The target is an acetyltransferase from Gammaproteobacteria: MFLKETRTGDLVDVIDMGSLINPFTRQVDVQYQSGEDLADPVTIDKQNLAFPSGEQLPECWINGYYRFKQG

The starting design is an 89-residue minibinder: SLVEKIFSGMSEKEIEKLFLKIAKILYPFYAKLFKKILPGPAPITNKLIVHQVKAIIKAFLAKRFKSKKAFKKAMKILDKVLKENFGLN

A model of the two together, with the target as the first chain:
Amino acid sequence: MFLKETRTGDLVDVIDMGSLINPFTRQVDVQYQSGEDLADPVTIDKQNLAFPSGEQLPECWINGYYRFKQG
Amino acid sequence: SLVEKIFSGMSEKEIEKLFLKIAKILYPFYAKLFKKILPGPAPITNKLIVHQVKAIIKAFLAKRFKSKKAFKKAMKILDKVLKENFGLN
Repeated sequence: MFLKETRTGDLVDVIDMGSLINPFTRQVDVQYQSGEDLADPVTIDKQNLAFPSGEQLPECWINGYYRFKQG
Repeated sequence: SLVEKIFSGMSEKEIEKLFLKIAKILYPFYAKLFKKILPGPAPITNKLIVHQVKAIIKAFLAKRFKSKKAFKKAMKILDKVLKENFGLN
């Protein structure tokens, strides 16, 4: 599944969908699509990812740190 | 690449028909995927699916186009096809 890195707009492909939807992992392995060849997977924070539409990932995919949202 | 040469020999209408055919295959595939992975209350919107379809096609062509101008032209045609046929208003 493709996602967008929110800071750069770069397109990434998610290697493991199980890690993406797991609420107890902050990070997921992705392959950047901007190079000539697919690079080895790189681990990045889910908080820096959105759907290609620009919509945010479901909170239940990210929320290993829901306590930081007290306010 | 061979894909870029094939595109250079195609009319805009031929490219539109190709993109539409590809999008009609990919759309139901990603609709099913989103239904499987999104939490139950989350809406599965046309926008969510169509942008996923666009991302797949864009990534495939980006690796195979050497000319940035040709790539941007192909992407404009893709945007037109997706807007007109999948209801992005």

The site on the target is largely hydrophobic. It includes strand residues F2 and L11, helical residues M17, C60 and W61, and loops carrying M1, Q33, F51, P52, S53, Q56 and P58. All structures here, and the binding outcomes drawn from them, are computed rather than measured. Each variant is made from and compared with the current lead, initially the starting design.

Problem: What does I37K do in the binder's second helix?

Solution: Predicted affinity is far lower. Isoleucine nestles against target M1, M17 and W61, whereas the lysine variant cannot be placed reliably. Burying a charge among these nonpolar groups is probably costly.

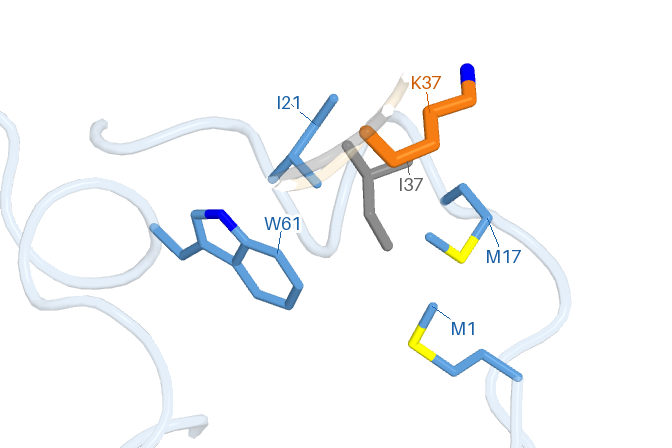
I37K, with the old side chain in gray, the new one in orange, and target M1, M17, I21 and W61 in blue. The close-ups each come from a single predicted structure, whose polar contacts are dashed; the discussion ignores those that don't recur across predictions.

Problem: How does A59S, in the third helix, fare?

Solution: It sharply lowers predicted affinity. Alanine touches target F2 and Q33, and serine leaves the binding arrangement uncertain. The spot may offer a hydroxyl neither room nor a suitable partner.

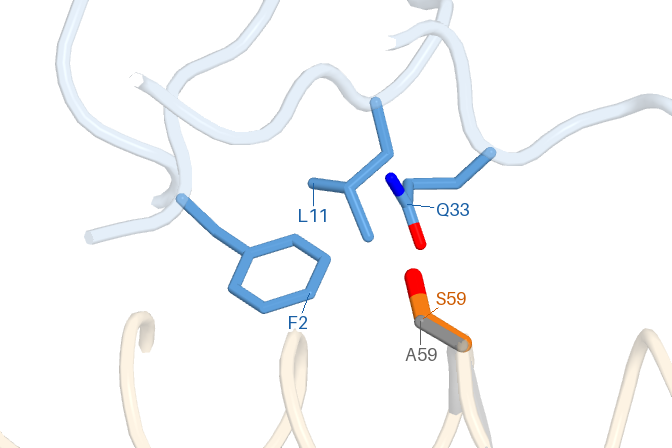
A59S overlaid on the current lead's pose, beside target F2, L11 and Q33.

Problem: What follows from L33R in the second helix?

Solution: Predicted affinity is lower. Leucine rests against target M1, but no dependable complex emerges with arginine. A charged side chain is plausibly a poorer cover for methionine.

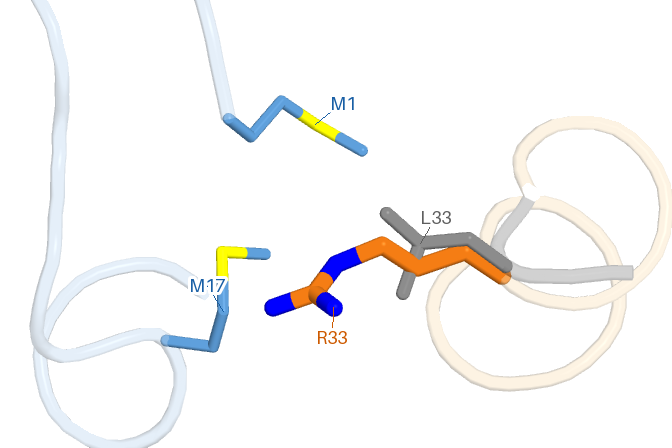
L33R near target M1 and M17.

Problem: Does K58R in the third helix make a difference?

Solution: Predicted affinity is essentially unchanged, and the current lead stays. Both residues are positively charged, and neither keeps in contact with the target.

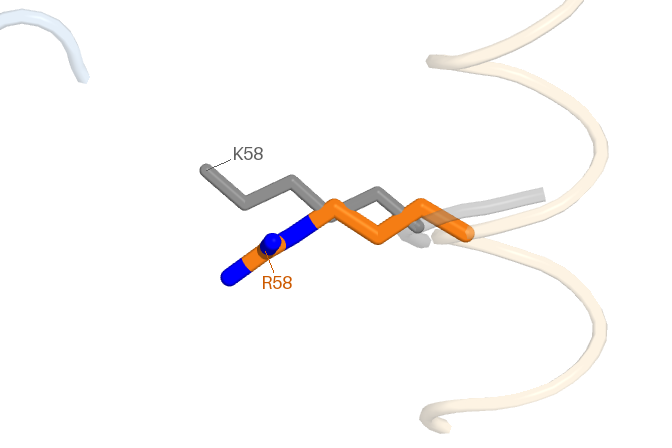
K58R, with no target residue close enough to draw.

Problem: What happens with F34V in the second helix?

Solution: The variant has much lower predicted affinity. Phenylalanine spans target M1 and F51, while valine yields no trustworthy placement. The shorter side chain probably leaves a hydrophobic gap.

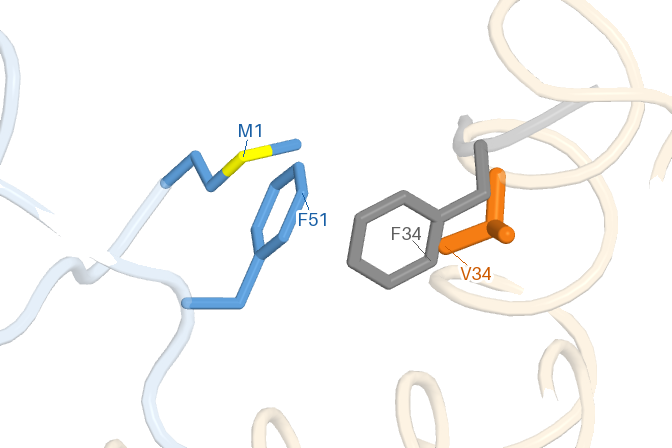
F34V superimposed on the current lead's pose, with target M1 and F51.

Problem: How does the third helix take H51F?

Solution: Predicted affinity holds about level, so the edit is not kept. Either ring lies against target P52 and S53, suggesting that histidine's polar atoms add little here.

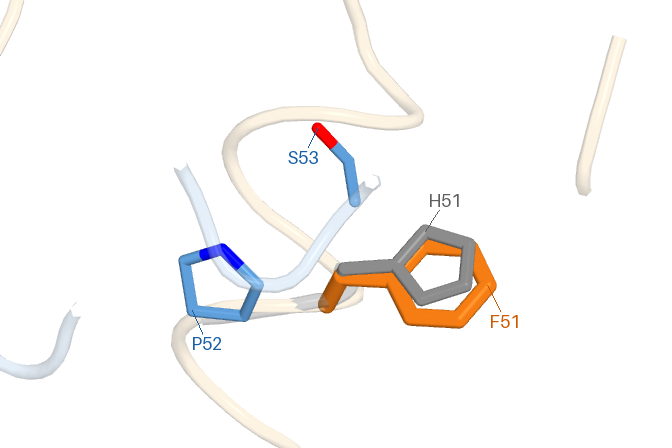
The binder's H51F beside target P52 and S53.

Problem: What is the effect of A55G, one turn further along?

Solution: Predicted affinity is much lower. Alanine's methyl sits among target F2, L11 and P52, and without it the binder's position is uncertain. Glycine may both empty this niche and loosen the helix.

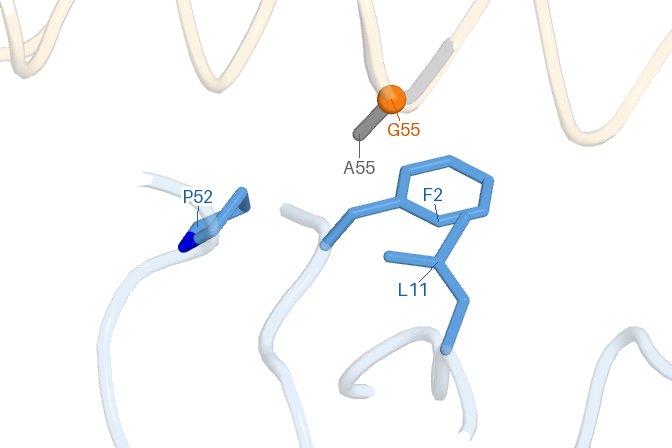
A55G laid onto the current lead's pose, with target F2, L11 and P52.

Problem: Where does Q52F, also in the third helix, leave the design?

Solution: Its predicted affinity is far lower. Glutamine touches target F2 and hydrogen-bonds to its backbone. Phenylalanine's side chain cannot make that bond, which may be why the variant has no convincing docked arrangement.

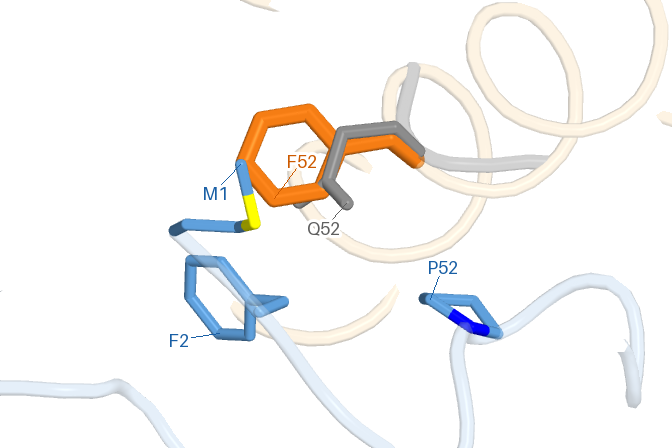
Q52F overlaid on the current lead's pose, near target M1, F2 and P52.

Problem: What does A55M do in the same helix?

Solution: It greatly lowers predicted affinity. Alanine's fit against target F2, L11 and P52 gives way to an unreliable complex. Together with glycine, this suggests a space about the size of a methyl group.

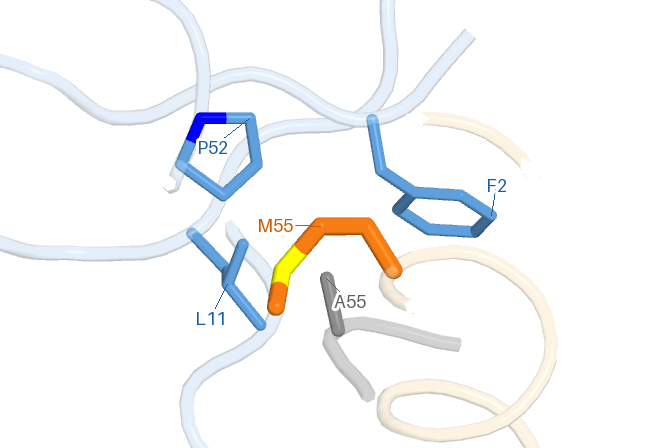
A55M among target F2, L11 and P52.

Problem: How does the neighboring edit I56S turn out?

Solution: Predicted affinity is higher, and this variant becomes the current lead. Serine touches target F2 just as isoleucine does, while binder Q52 shifts its packing from target F2 to P52. That adjustment may help, though the contacts do not settle the cause.

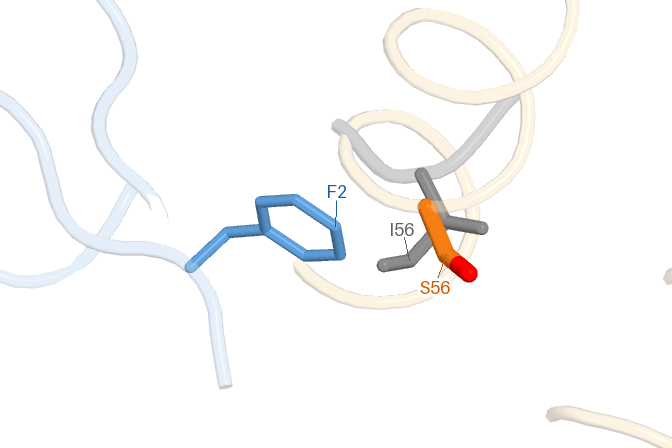
I56S next to target F2.

Problem: With S56 in place, what comes of K58Q in the third helix?

Solution: The result is higher predicted affinity, making I56S/K58Q the current lead. Neither residue steadily touches the target, although binder Q52 gains a contact with target M1. Since arginine makes little difference here, removing the positive charge may help indirectly.

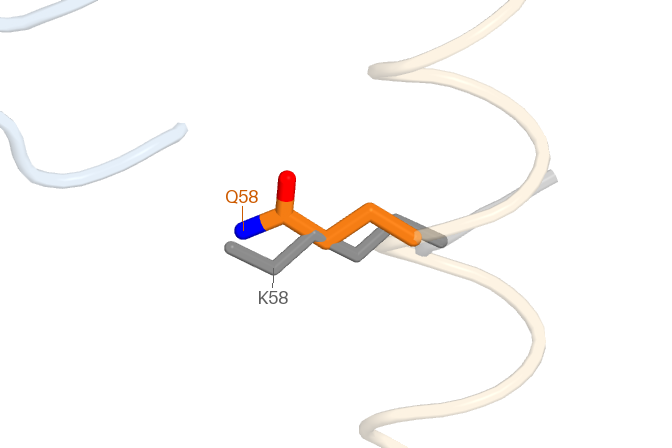
K58Q, with no target residue within drawing range.

Problem: What about Q52N in that helix?

Solution: Predicted affinity ends up far lower. Asparagine retains the contact with target P52 but loses both target M1 and the hydrogen bond to the F2 backbone. One carbon shorter, it probably cannot put its amide within reach.

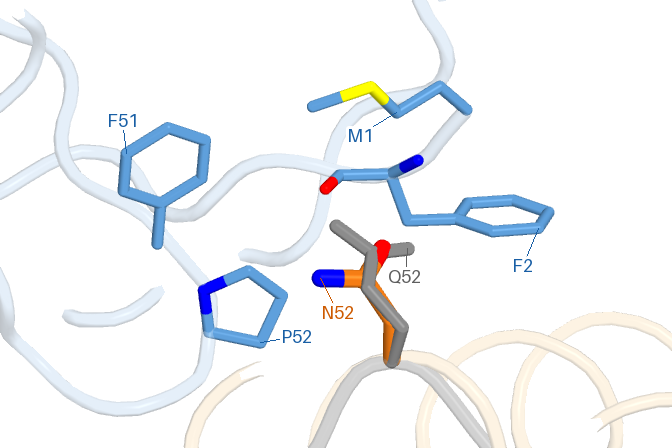
Q52N with target M1, F2, F51 and P52.

Problem: What does A42Y do in the loop between the second and third helices?

Solution: Predicted affinity is higher, and the current lead becomes A42Y/I56S/K58Q. Alanine has no lasting target contact, whereas tyrosine lies against target F51 and P58 and hydrogen-bonds to the backbone of target Q56. A ring tipped with a hydroxyl seems to suit a nonpolar patch bordered by available backbone.

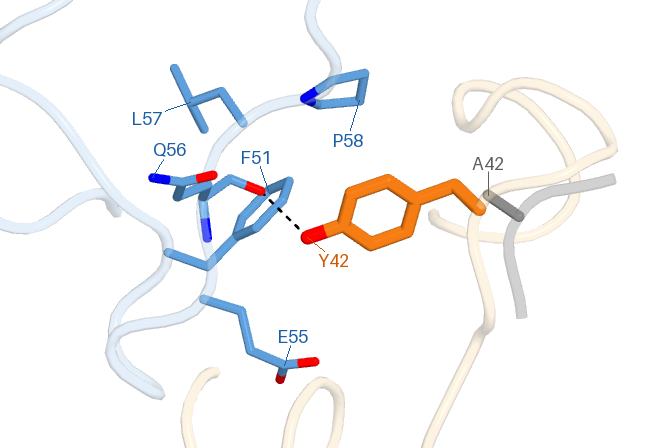
A42Y beside target F51, E55, Q56, L57 and P58.

Problem: Back in the third helix, how does A55F fare?

Solution: It gives lower predicted affinity. The ring keeps alanine's partners, target F2, L11 and P52, but binder S56 loses target F2 and binder A59 loses target Q33. Binder Q52 moves its packing from target P52 to F2, and binder I37 gains a backbone hydrogen bond to target W61. The extra bulk appears to pry part of the helix away.

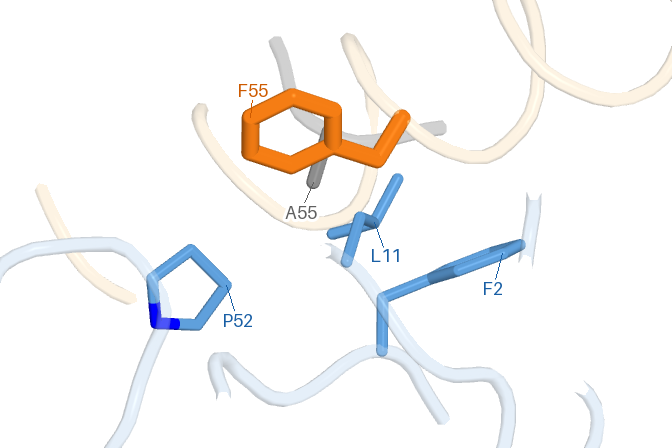
A55F with target F2, L11 and P52.

Problem: What is the effect of L38G, in the loop after the second helix?

Solution: Predicted affinity is lower. Leucine meets target F51, P58 and W61, while glycine only grazes W61. Binder P39 also loses target C60, so the loop probably needs leucine's bulk as an anchor.

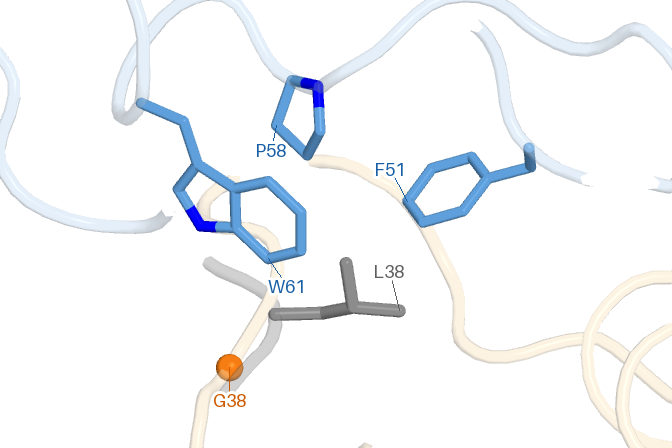
L38G near target F51, P58 and W61.

Problem: How does the third helix respond to Q52H?

Solution: This variant's predicted affinity is much lower. Histidine keeps the bond to the target's F2 backbone and the P52 contact, and adds target F51. However, binder L33 loses target M1 and binder F34 loses target F51. The hydrogen bond alone seems insufficient if neighboring packing is disturbed.

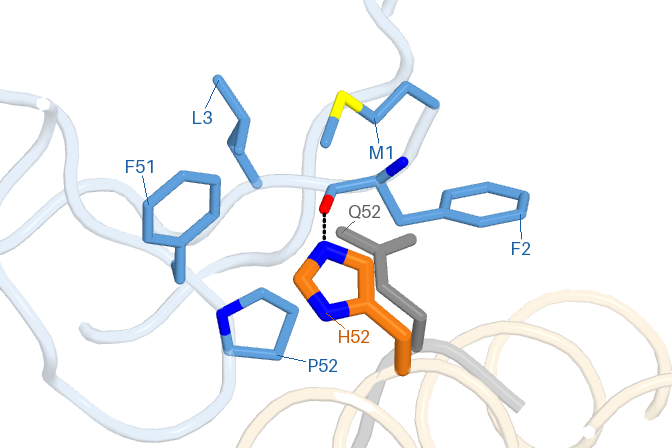
Q52H with target M1, F2, L3, F51 and P52.

Problem: What happens with S56W in the same helix?

Solution: Predicted affinity stays about the same, and serine remains. Both side chains touch target F2, and with tryptophan binder Q58 also reaches target L11. Since so large a residue is tolerated, small size alone is unlikely to explain serine's advantage over isoleucine.

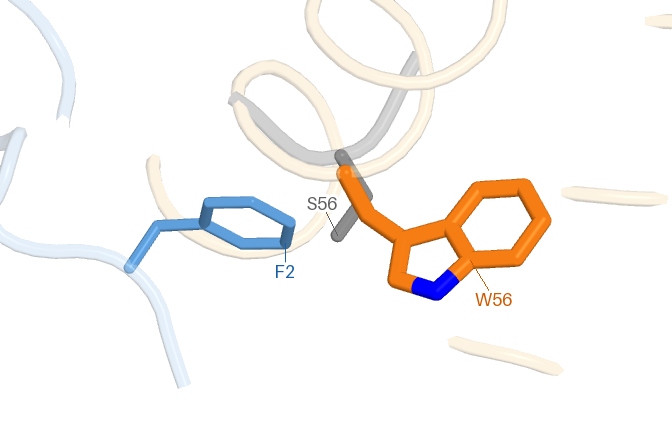
S56W beside target F2.

The best design overall is A42Y/I56S/K58Q, with far higher predicted affinity than the start and a confidently modelled interface: SLVEKIFSGMSEKEIEKLFLKIAKILYPFYAKLFKKILPGPYPITNKLIVHQVKASIQAFLAKRFKSKKAFKKAMKILDKVLKENFGLN

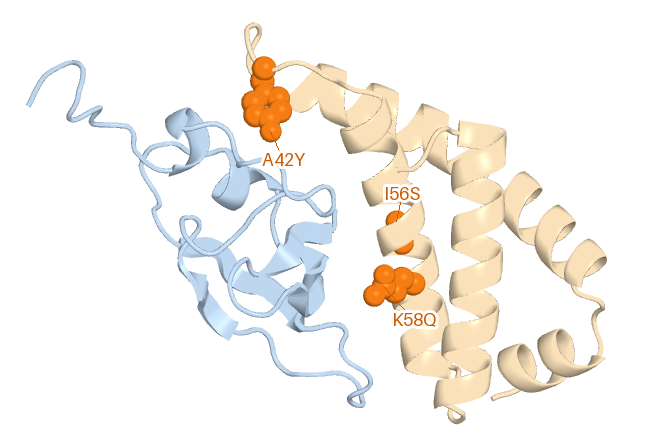
The final complex, with the target in pale blue, the binder in pale orange, and the A42Y/I56S/K58Q side chains as orange spheres.

The predictions favor a binder that covers target M1, M17, F51, P58 and W61 with substantial hydrophobic side chains, here L33, F34, I37 and L38. Binder P39 continues that surface, and Y42 extends it with a ring and a hydrogen bond to the target backbone.

Along the binder's third helix, they favor alanine at 55 and 59, against target F2, and glutamine at 52, bonding to that residue's backbone. Binder K63 also hydrogen-bonds to target Q33 in the final model, though no variant tests it. There is more freedom elsewhere in the binder: position 51 takes histidine or phenylalanine, 56 takes serine or tryptophan, and 58 does better with neutral glutamine than with a positive charge. The changes to avoid are positive charges at 33 or 37, smaller side chains at 34 or 38, a hydroxyl at 59, adding or removing bulk at 55, and replacing Q52, even with its close relative asparagine.